How does a small helical protein grip a patch of strands and loops made mostly of nonpolar residues? It has to fit their uneven shape while compensating any polar groups it shields from water. Here the patch belongs to an RNA-binding protein from Halomonadaceae, and the binder is a 63-residue minibinder.

Target sequence: MIAEAFGDTPELIDECARLVNAGIKRASCGLKVSYLAANERLPTVGQLTVVLDSLEAPVCIVALTSVTTCRFDEVTPAFAALEGEGDGTYAWWHREHVRFFQHEAAGLGVEFTDASELVLERFEKVFP

Starting binder: MTRAEITKEIVKLAEKLNDERKQALIKEGKASNNEGMTDETLKELLEIFREEVKKEEERKKKQ

Here is the predicted structure of the unmutated complex.
């Protein structure tokens, strides 16, 4: 079990937490290098995450139902829709995630490209 | 304790339990209080985790 926020600004964190709690956001992804830097192993199906808001307060708990990897350029419109962010389109998802991953990669001292590996998570709310 | 402090303690206690136990405890907490992530709900979830860790520690001592 871990506790984390989705997003890199208070506004995005709070919106993502709201979307997860509403059952609208059912997926997330991150840079594989970020996962391995924080923990030497990828998460497994059944792992629990406490979803935090921008004040580090818990909003809900989710359980992983799927963990896969792919390149950034291999993310599908179907997966982008499962993330439930913005208007749910791949175009919106792509623009936001280029911004987000460029920022994350810079913080790690690595390059972000279309070939960068992602960890794709699907989940469901299990608490409340 | 603040809500953030309660959350950190639950996560710390969960490190002593396997995934099946953690999932079972989440279901137990949901059954007893289902009105959202209130202060009362968090306190109840904390106590559920504390009790399970105590039981696990007692089982290990008897082994």
């Amino acid at each position: 079990m871990i506790a984390e926020a989705f997003g890199d600004t208070p506004e995005l964190i709070d919106e993502c937490a709201r979307l997860v709690n509403a059952g609208i956001k059912r997926a997330s992804c991150g840079l594989k290098v970020s996962y391995l830097a924080a923990n030497e192993r990828l998460p497994t199906v059944g792992q629990l995450t406490v979803v935090l808001d921008s004040l580090e307060a818990p909003v809900c708990i989710v359980a992983l139902t799927s963990v896969t990897t792919c390149r950034f350029d291999e993310v599908t419109p179907a997966f982008a829709a499962l993330e439930g962010e913005g208007d749910g389109t791949y175009a919106w998802w792509h623009r936001e995630h280029v911004r987000f991953f460029q920022h994350e990669a810079a913080g790690l001292g690595v390059e972000f490209t279309d070939a960068s590996e992602l960890v794709l998570e699907r989940f469901e709310k299990v608490f409340p | 304790m603040t809500r953030a402090e309660i959350t950190k303690e639950i996560v710390k206690l969960a490190e002593k339990l396997n995934d099946e136990r953690k999932q079972a405890l989440i279901k137990e907490g949901k059954a007893s209080n289902n009105e959202g992530m209130t202060d009362e709900t968090l306190k109840e979830l904390l106590e559920i985790f504390r009790e399970e860790v105590k039981k696990e520690e007692e089982r290990k001592k008897k082994q």

Every structure here is modelled, and every binding verdict is a prediction from those models, not a measurement. Mutations are always in the binder, and each mutant is compared with the parent, the best design so far.

Binder V11, in helix 1, touches target M1 and I2, while the binder's loop residue M37 lies against target P58, V59, C60, I61 and F127. Is V to F at position 11 with M to G at position 37 a gain, a loss or neutral?

Result: A large predicted loss, with no reliable bound pose. Glycine strips away a broad contact and phenylalanine may crowd its neighbours, so either could be responsible.

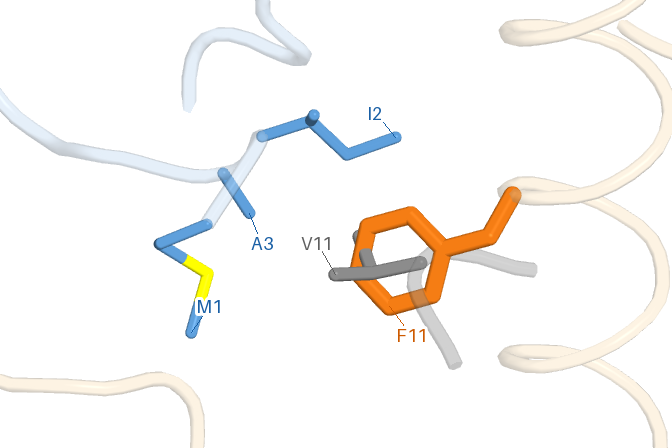
V to F at position 11, with the old side chain gray, the new one orange, and target M1, I2 and A3 blue. Each close-up shows one of several predicted models, with close polar atoms joined by dashes; the text goes by what most predictions agree on, which may be fewer bonds.

Binder A4 grazes target E56, and binder K22 grazes target M1 and L48. True or false: A to L at position 4 with K to A at position 22 would outperform the parent?

Result: False, it is predicted to underperform badly. No convincing complex forms, which such faint original contacts do not explain.

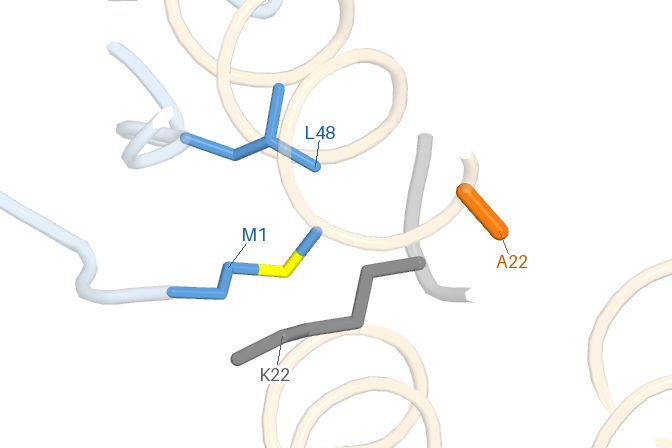
K to A at position 22, overlaid on the parent's pose near target M1 and L48.

Binder D19, in helix 2, only brushes target T44. Can you tell how binding shifts, if at all, with D to E at position 19?

Result: Predicted binding shifts sharply downward, and the binder's placement becomes uncertain. The charge is unchanged and the side chain just one carbon longer; the contacts offer no explanation.

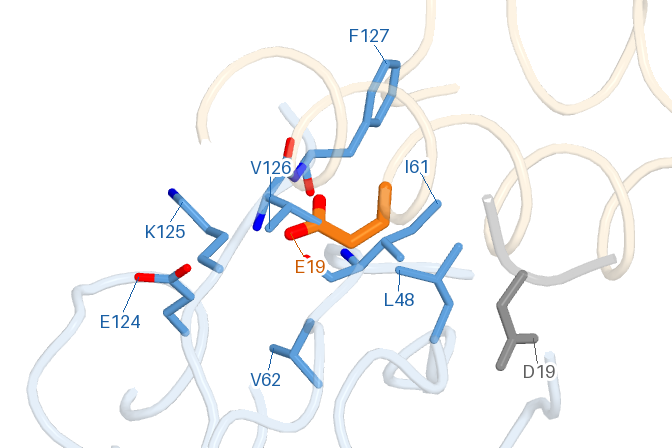
D to E at position 19, overlaid on the parent's pose with target L48, I61, V126 and F127.

Binder Q23 hydrogen-bonds to the backbone of target G46 and rests on target L48. Is Q to E at position 23, with M to F at position 37 in the loop, worse than the parent?

Result: No, it is predicted to be equivalent. Binder E23 keeps target L48 but loses the hydrogen bond, and F37 covers the same residues as methionine. Elsewhere, binder K8 gains a salt bridge to target E56 while binder R3 loses its bond to target P58, among other changes that may cancel.

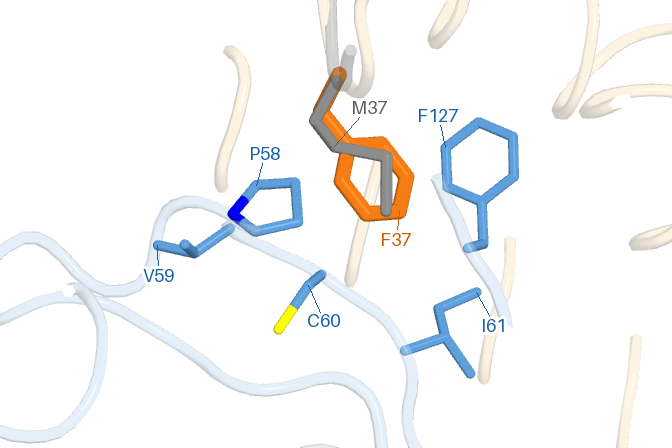
M to F at position 37, beside target P58, V59, C60, I61 and F127.

Binder I26 touches target M1, V126 and F127, and binder A4 hardly reaches target E56. Suppose someone swaps in A to M at position 4 and I to L at position 26. Is that an upgrade?

Result: No, the prediction is more of a wash. Binder M4 now meets target E56, and binder L26 meets target L48, I61 and F127, apparently trading one nonpolar fit for another.

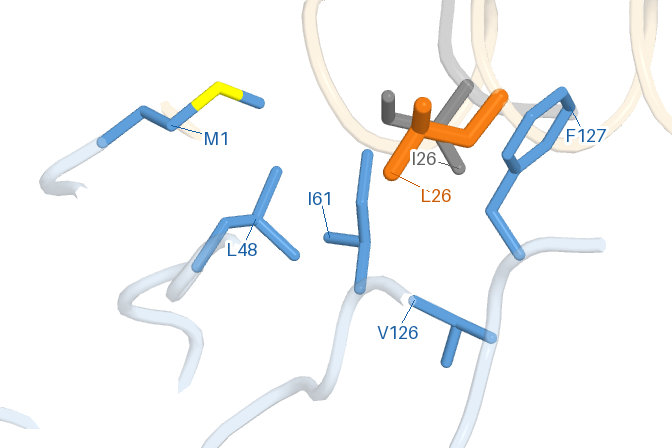
I to L at position 26, among target M1, L48, I61, V126 and F127.

Binder R3, in helix 1, hydrogen-bonds to the backbone of target P58. What is the expected outcome of R to K at position 3?

Result: Improved binding is predicted, and this mutant becomes the parent. Lysine lies against target P58 without the hydrogen bond. Its slimmer side chain may suit the proline ring while keeping the positive charge.

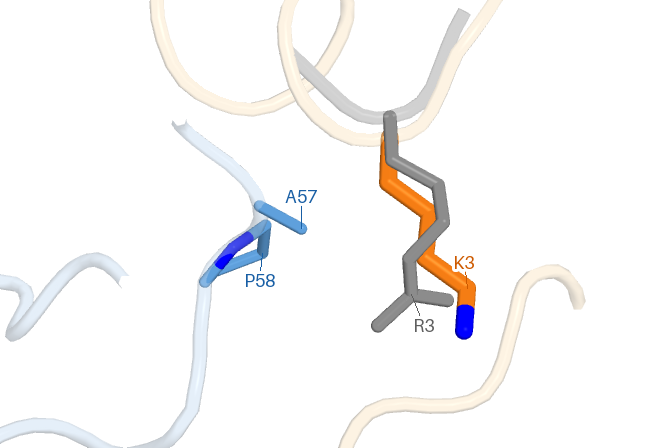
R to K at position 3, beside target A57 and P58.

In this parent, binder K30 touches target F127 and P128, and binder M37 touches both, plus target P58, V59 and C60. Would you label K to E at position 30 with M to F at position 37 a gain, a loss or neutral?

Result: A predicted loss. Both new residues lose target P128, although F37 adds target I61, and binder K3, T7 and I26 each shed a contact. Glutamate may be unwelcome near the carboxylate ending the target chain, but it is not tested alone.

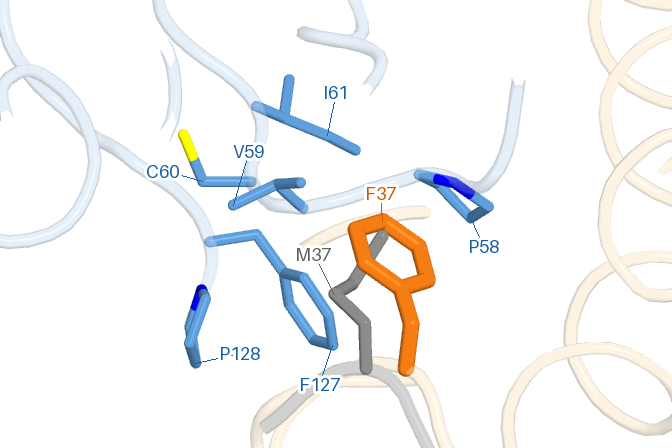
M to F at position 37, with target P58, I61, F127 and P128.

Binder T41, in helix 3, shares target F127 with binder M37. True or false: M to F at position 37 with T to E at position 41 would beat the parent?

Result: False, it is predicted to fall far short and has no dependable pose. Burying a charge against the target's aromatic ring is a plausible cost, though binder F37 may contribute.

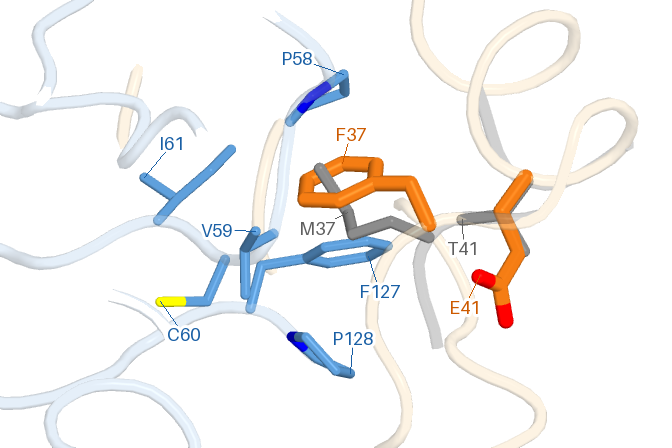
M to F at position 37 and T to E at position 41, near target P58, I61 and F127.

Binder K30 leans on target F127 and P128, and the binder's loop residue G36 skims that proline. How does binding shift with K to L at position 30 and G to K at position 36?

Result: It shifts far downward in the prediction, leaving no trustworthy pose. The loop may need glycine's flexibility, or the target's chain end may favor lysine at binder position 30.

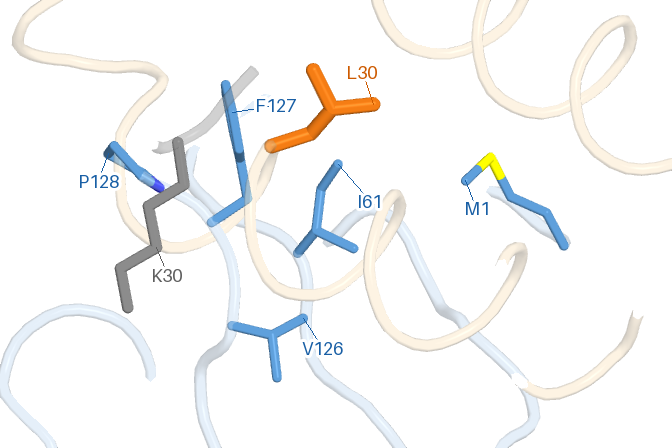
K to L at position 30, overlaid on the parent's pose near target V126, F127 and P128.

Binder Q23 still holds target G46 and L48, and binder M37 still spans target P58 and F127. Is Q to R at position 23 with M to F at position 37 worse than the parent?

Result: No, computed binding is about equal. Binder R23 keeps target L48 without the bond to G46, binder F37 exchanges target P128 for I61, and binder K3 leaves target P58. That hydrogen bond seems dispensable, at least alongside F37.

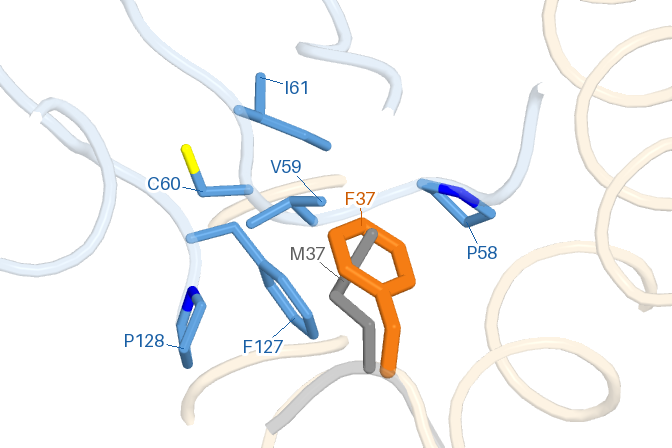
M to F at position 37, against target P58, V59, C60, I61, F127 and P128.

Binder D19 has no stable contact in this parent, and binder K22 only brushes target M1 and L48. Suppose we make D to E at position 19 and K to V at position 22. Is that an upgrade?

Result: Yes, a large predicted upgrade, and both mutations join K3 in the new parent. Binder E19 hydrogen-bonds to the backbones of target M1 and L48, and binder V22 settles against M1 as binder V11 lets go of it. Glutamate's extra reach probably permits these bonds. Since it fares badly alone in the starting design, its benefit seems to depend on V22, K3 or both.

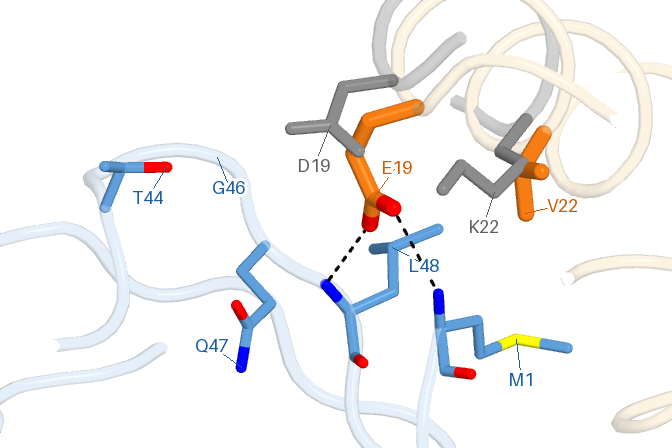
D to E at position 19 and K to V at position 22, with target M1, T44, G46, Q47 and L48.

Binder T7 sits on target V50 and P58, while binder G29 scarcely meets target F127. What outcome do you expect from T to F at position 7 with G to F at position 29?

Result: Greatly diminished binding is predicted. Binder F7 adds target M1 and I61, and binder F29 reaches target F127, but binder L42 and L45 lose target P58 and F127 respectively. The rings may push helix 3 away, so new contacts need not mean a better fit.

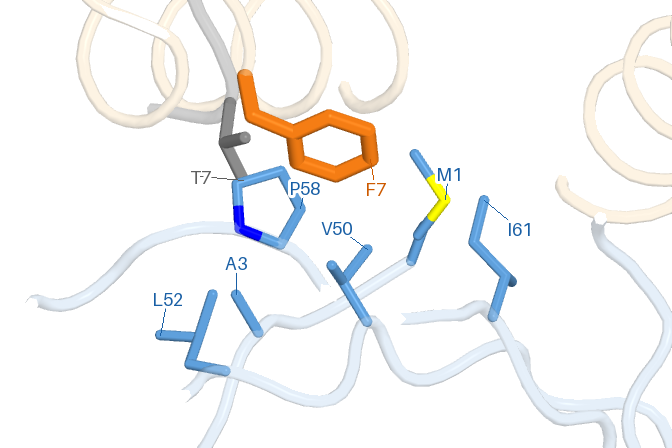
T to F at position 7, among target M1, V50, P58 and I61.

Binder T7 again starts on target V50 and P58, with binder G36 grazing target P128. Is T to S at position 7 with G to W at position 36 a gain, a loss or neutral?

Result: A large predicted loss. Serine, lacking threonine's methyl group, loses target V50, and tryptophan only skims target N21 and P128. Binder E19 also loses its bond to target M1, suggesting that the disturbance spreads.

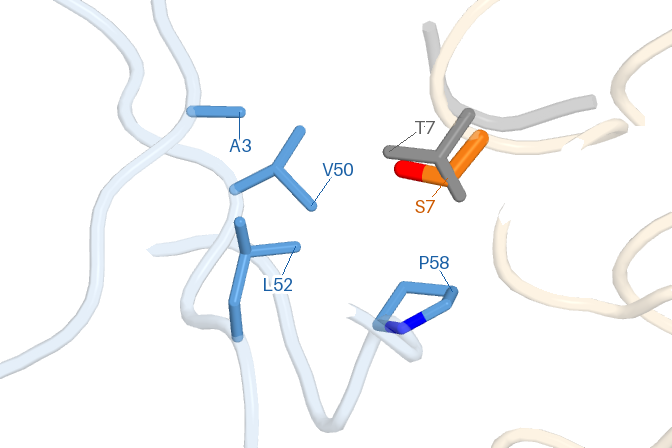
T to S at position 7, near target A3, V50, L52 and P58.

Binder M37 now covers target P58, V59, F127 and P128, while binder F49, in helix 3, just reaches target M1. True or false: M to F at position 37 with F to M at position 49 would outperform the parent?

Result: False, it is predicted to do far worse, with no clear docking position. Because F37 appears in mutants that tie, suspicion falls on losing F49, which may support the binder's fold, but neither change is isolated.

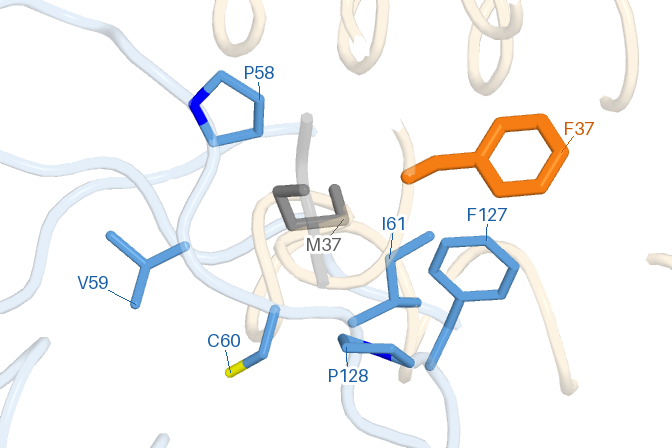
M to F at position 37, overlaid on the parent's pose near target P58, V59, F127 and P128.

Binder V22 touches target M1, and binder L42 touches target P58. Which way, if any, does binding shift with V to A at position 22 and L to F at position 42?

Result: Steeply downward, by prediction, and the complex cannot be placed reliably. Alanine may be too short to reach its partner, or phenylalanine too bulky for its space.

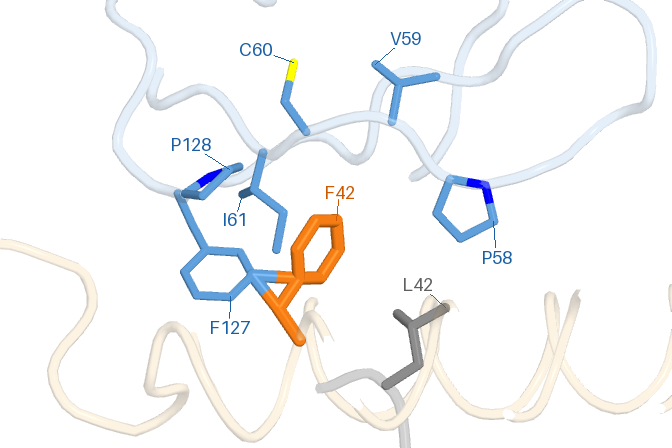
L to F at position 42, with target P58, V59 and F127.

In helix 1, binder A14 rests against target M1, which binder I10 only grazes. Is I to V at position 10 with A to Y at position 14 worse than the parent?

Result: Yes, it is predicted to be much worse, with no settled pose. Tyrosine may not fit where alanine does, though the smaller valine could also loosen the binder's packing.

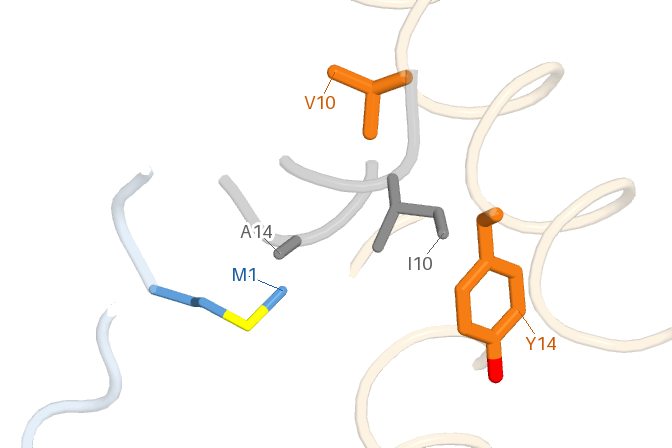
A to Y at position 14 and I to V at position 10, overlaid on the parent's pose beside target M1.

The best design carries R to K at position 3, D to E at position 19 and K to V at position 22. It is predicted to bind far better than the start, with a confidently modelled interface.

Final binder: MTKAEITKEIVKLAEKLNEERVQALIKEGKASNNEGMTDETLKELLEIFREEVKKEEERKKKQ

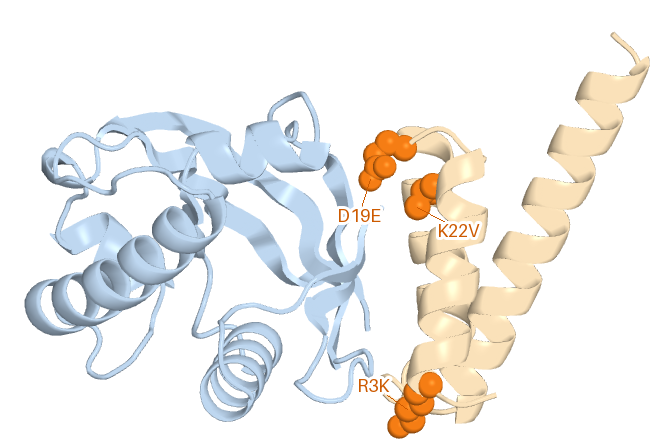
The final complex, with the target pale blue, the binder pale orange and the side chains changed from the start as orange spheres.

What does this target want from a binder? The predictions favor closely fitted nonpolar cover, supported by backbone hydrogen bonds. Compact binder A14 and V22 sit on target M1, and binder E19, in the company of V22 and K3, bonds to the backbones of target M1 and L48. Binder K3, T7 and L42 surround target P58, with lysine preferred to arginine at position 3. Binder I26, K30, M37, T41 and L45 enclose target F127, and binder K8 pairs with target E56.

Paired mutations suggest some latitude: leucine at position 26, other long polar residues at 23, and sometimes phenylalanine at 37, where a large nonpolar side chain seems appropriate. The predictions discourage added bulk at 7, 11, 14, 29 and 42, trimming 7, 22 or 37, acids at 30 and 41, and replacing binder G36 or F49. Each of those cautions comes from a double mutant, so the partner mutation may share the blame.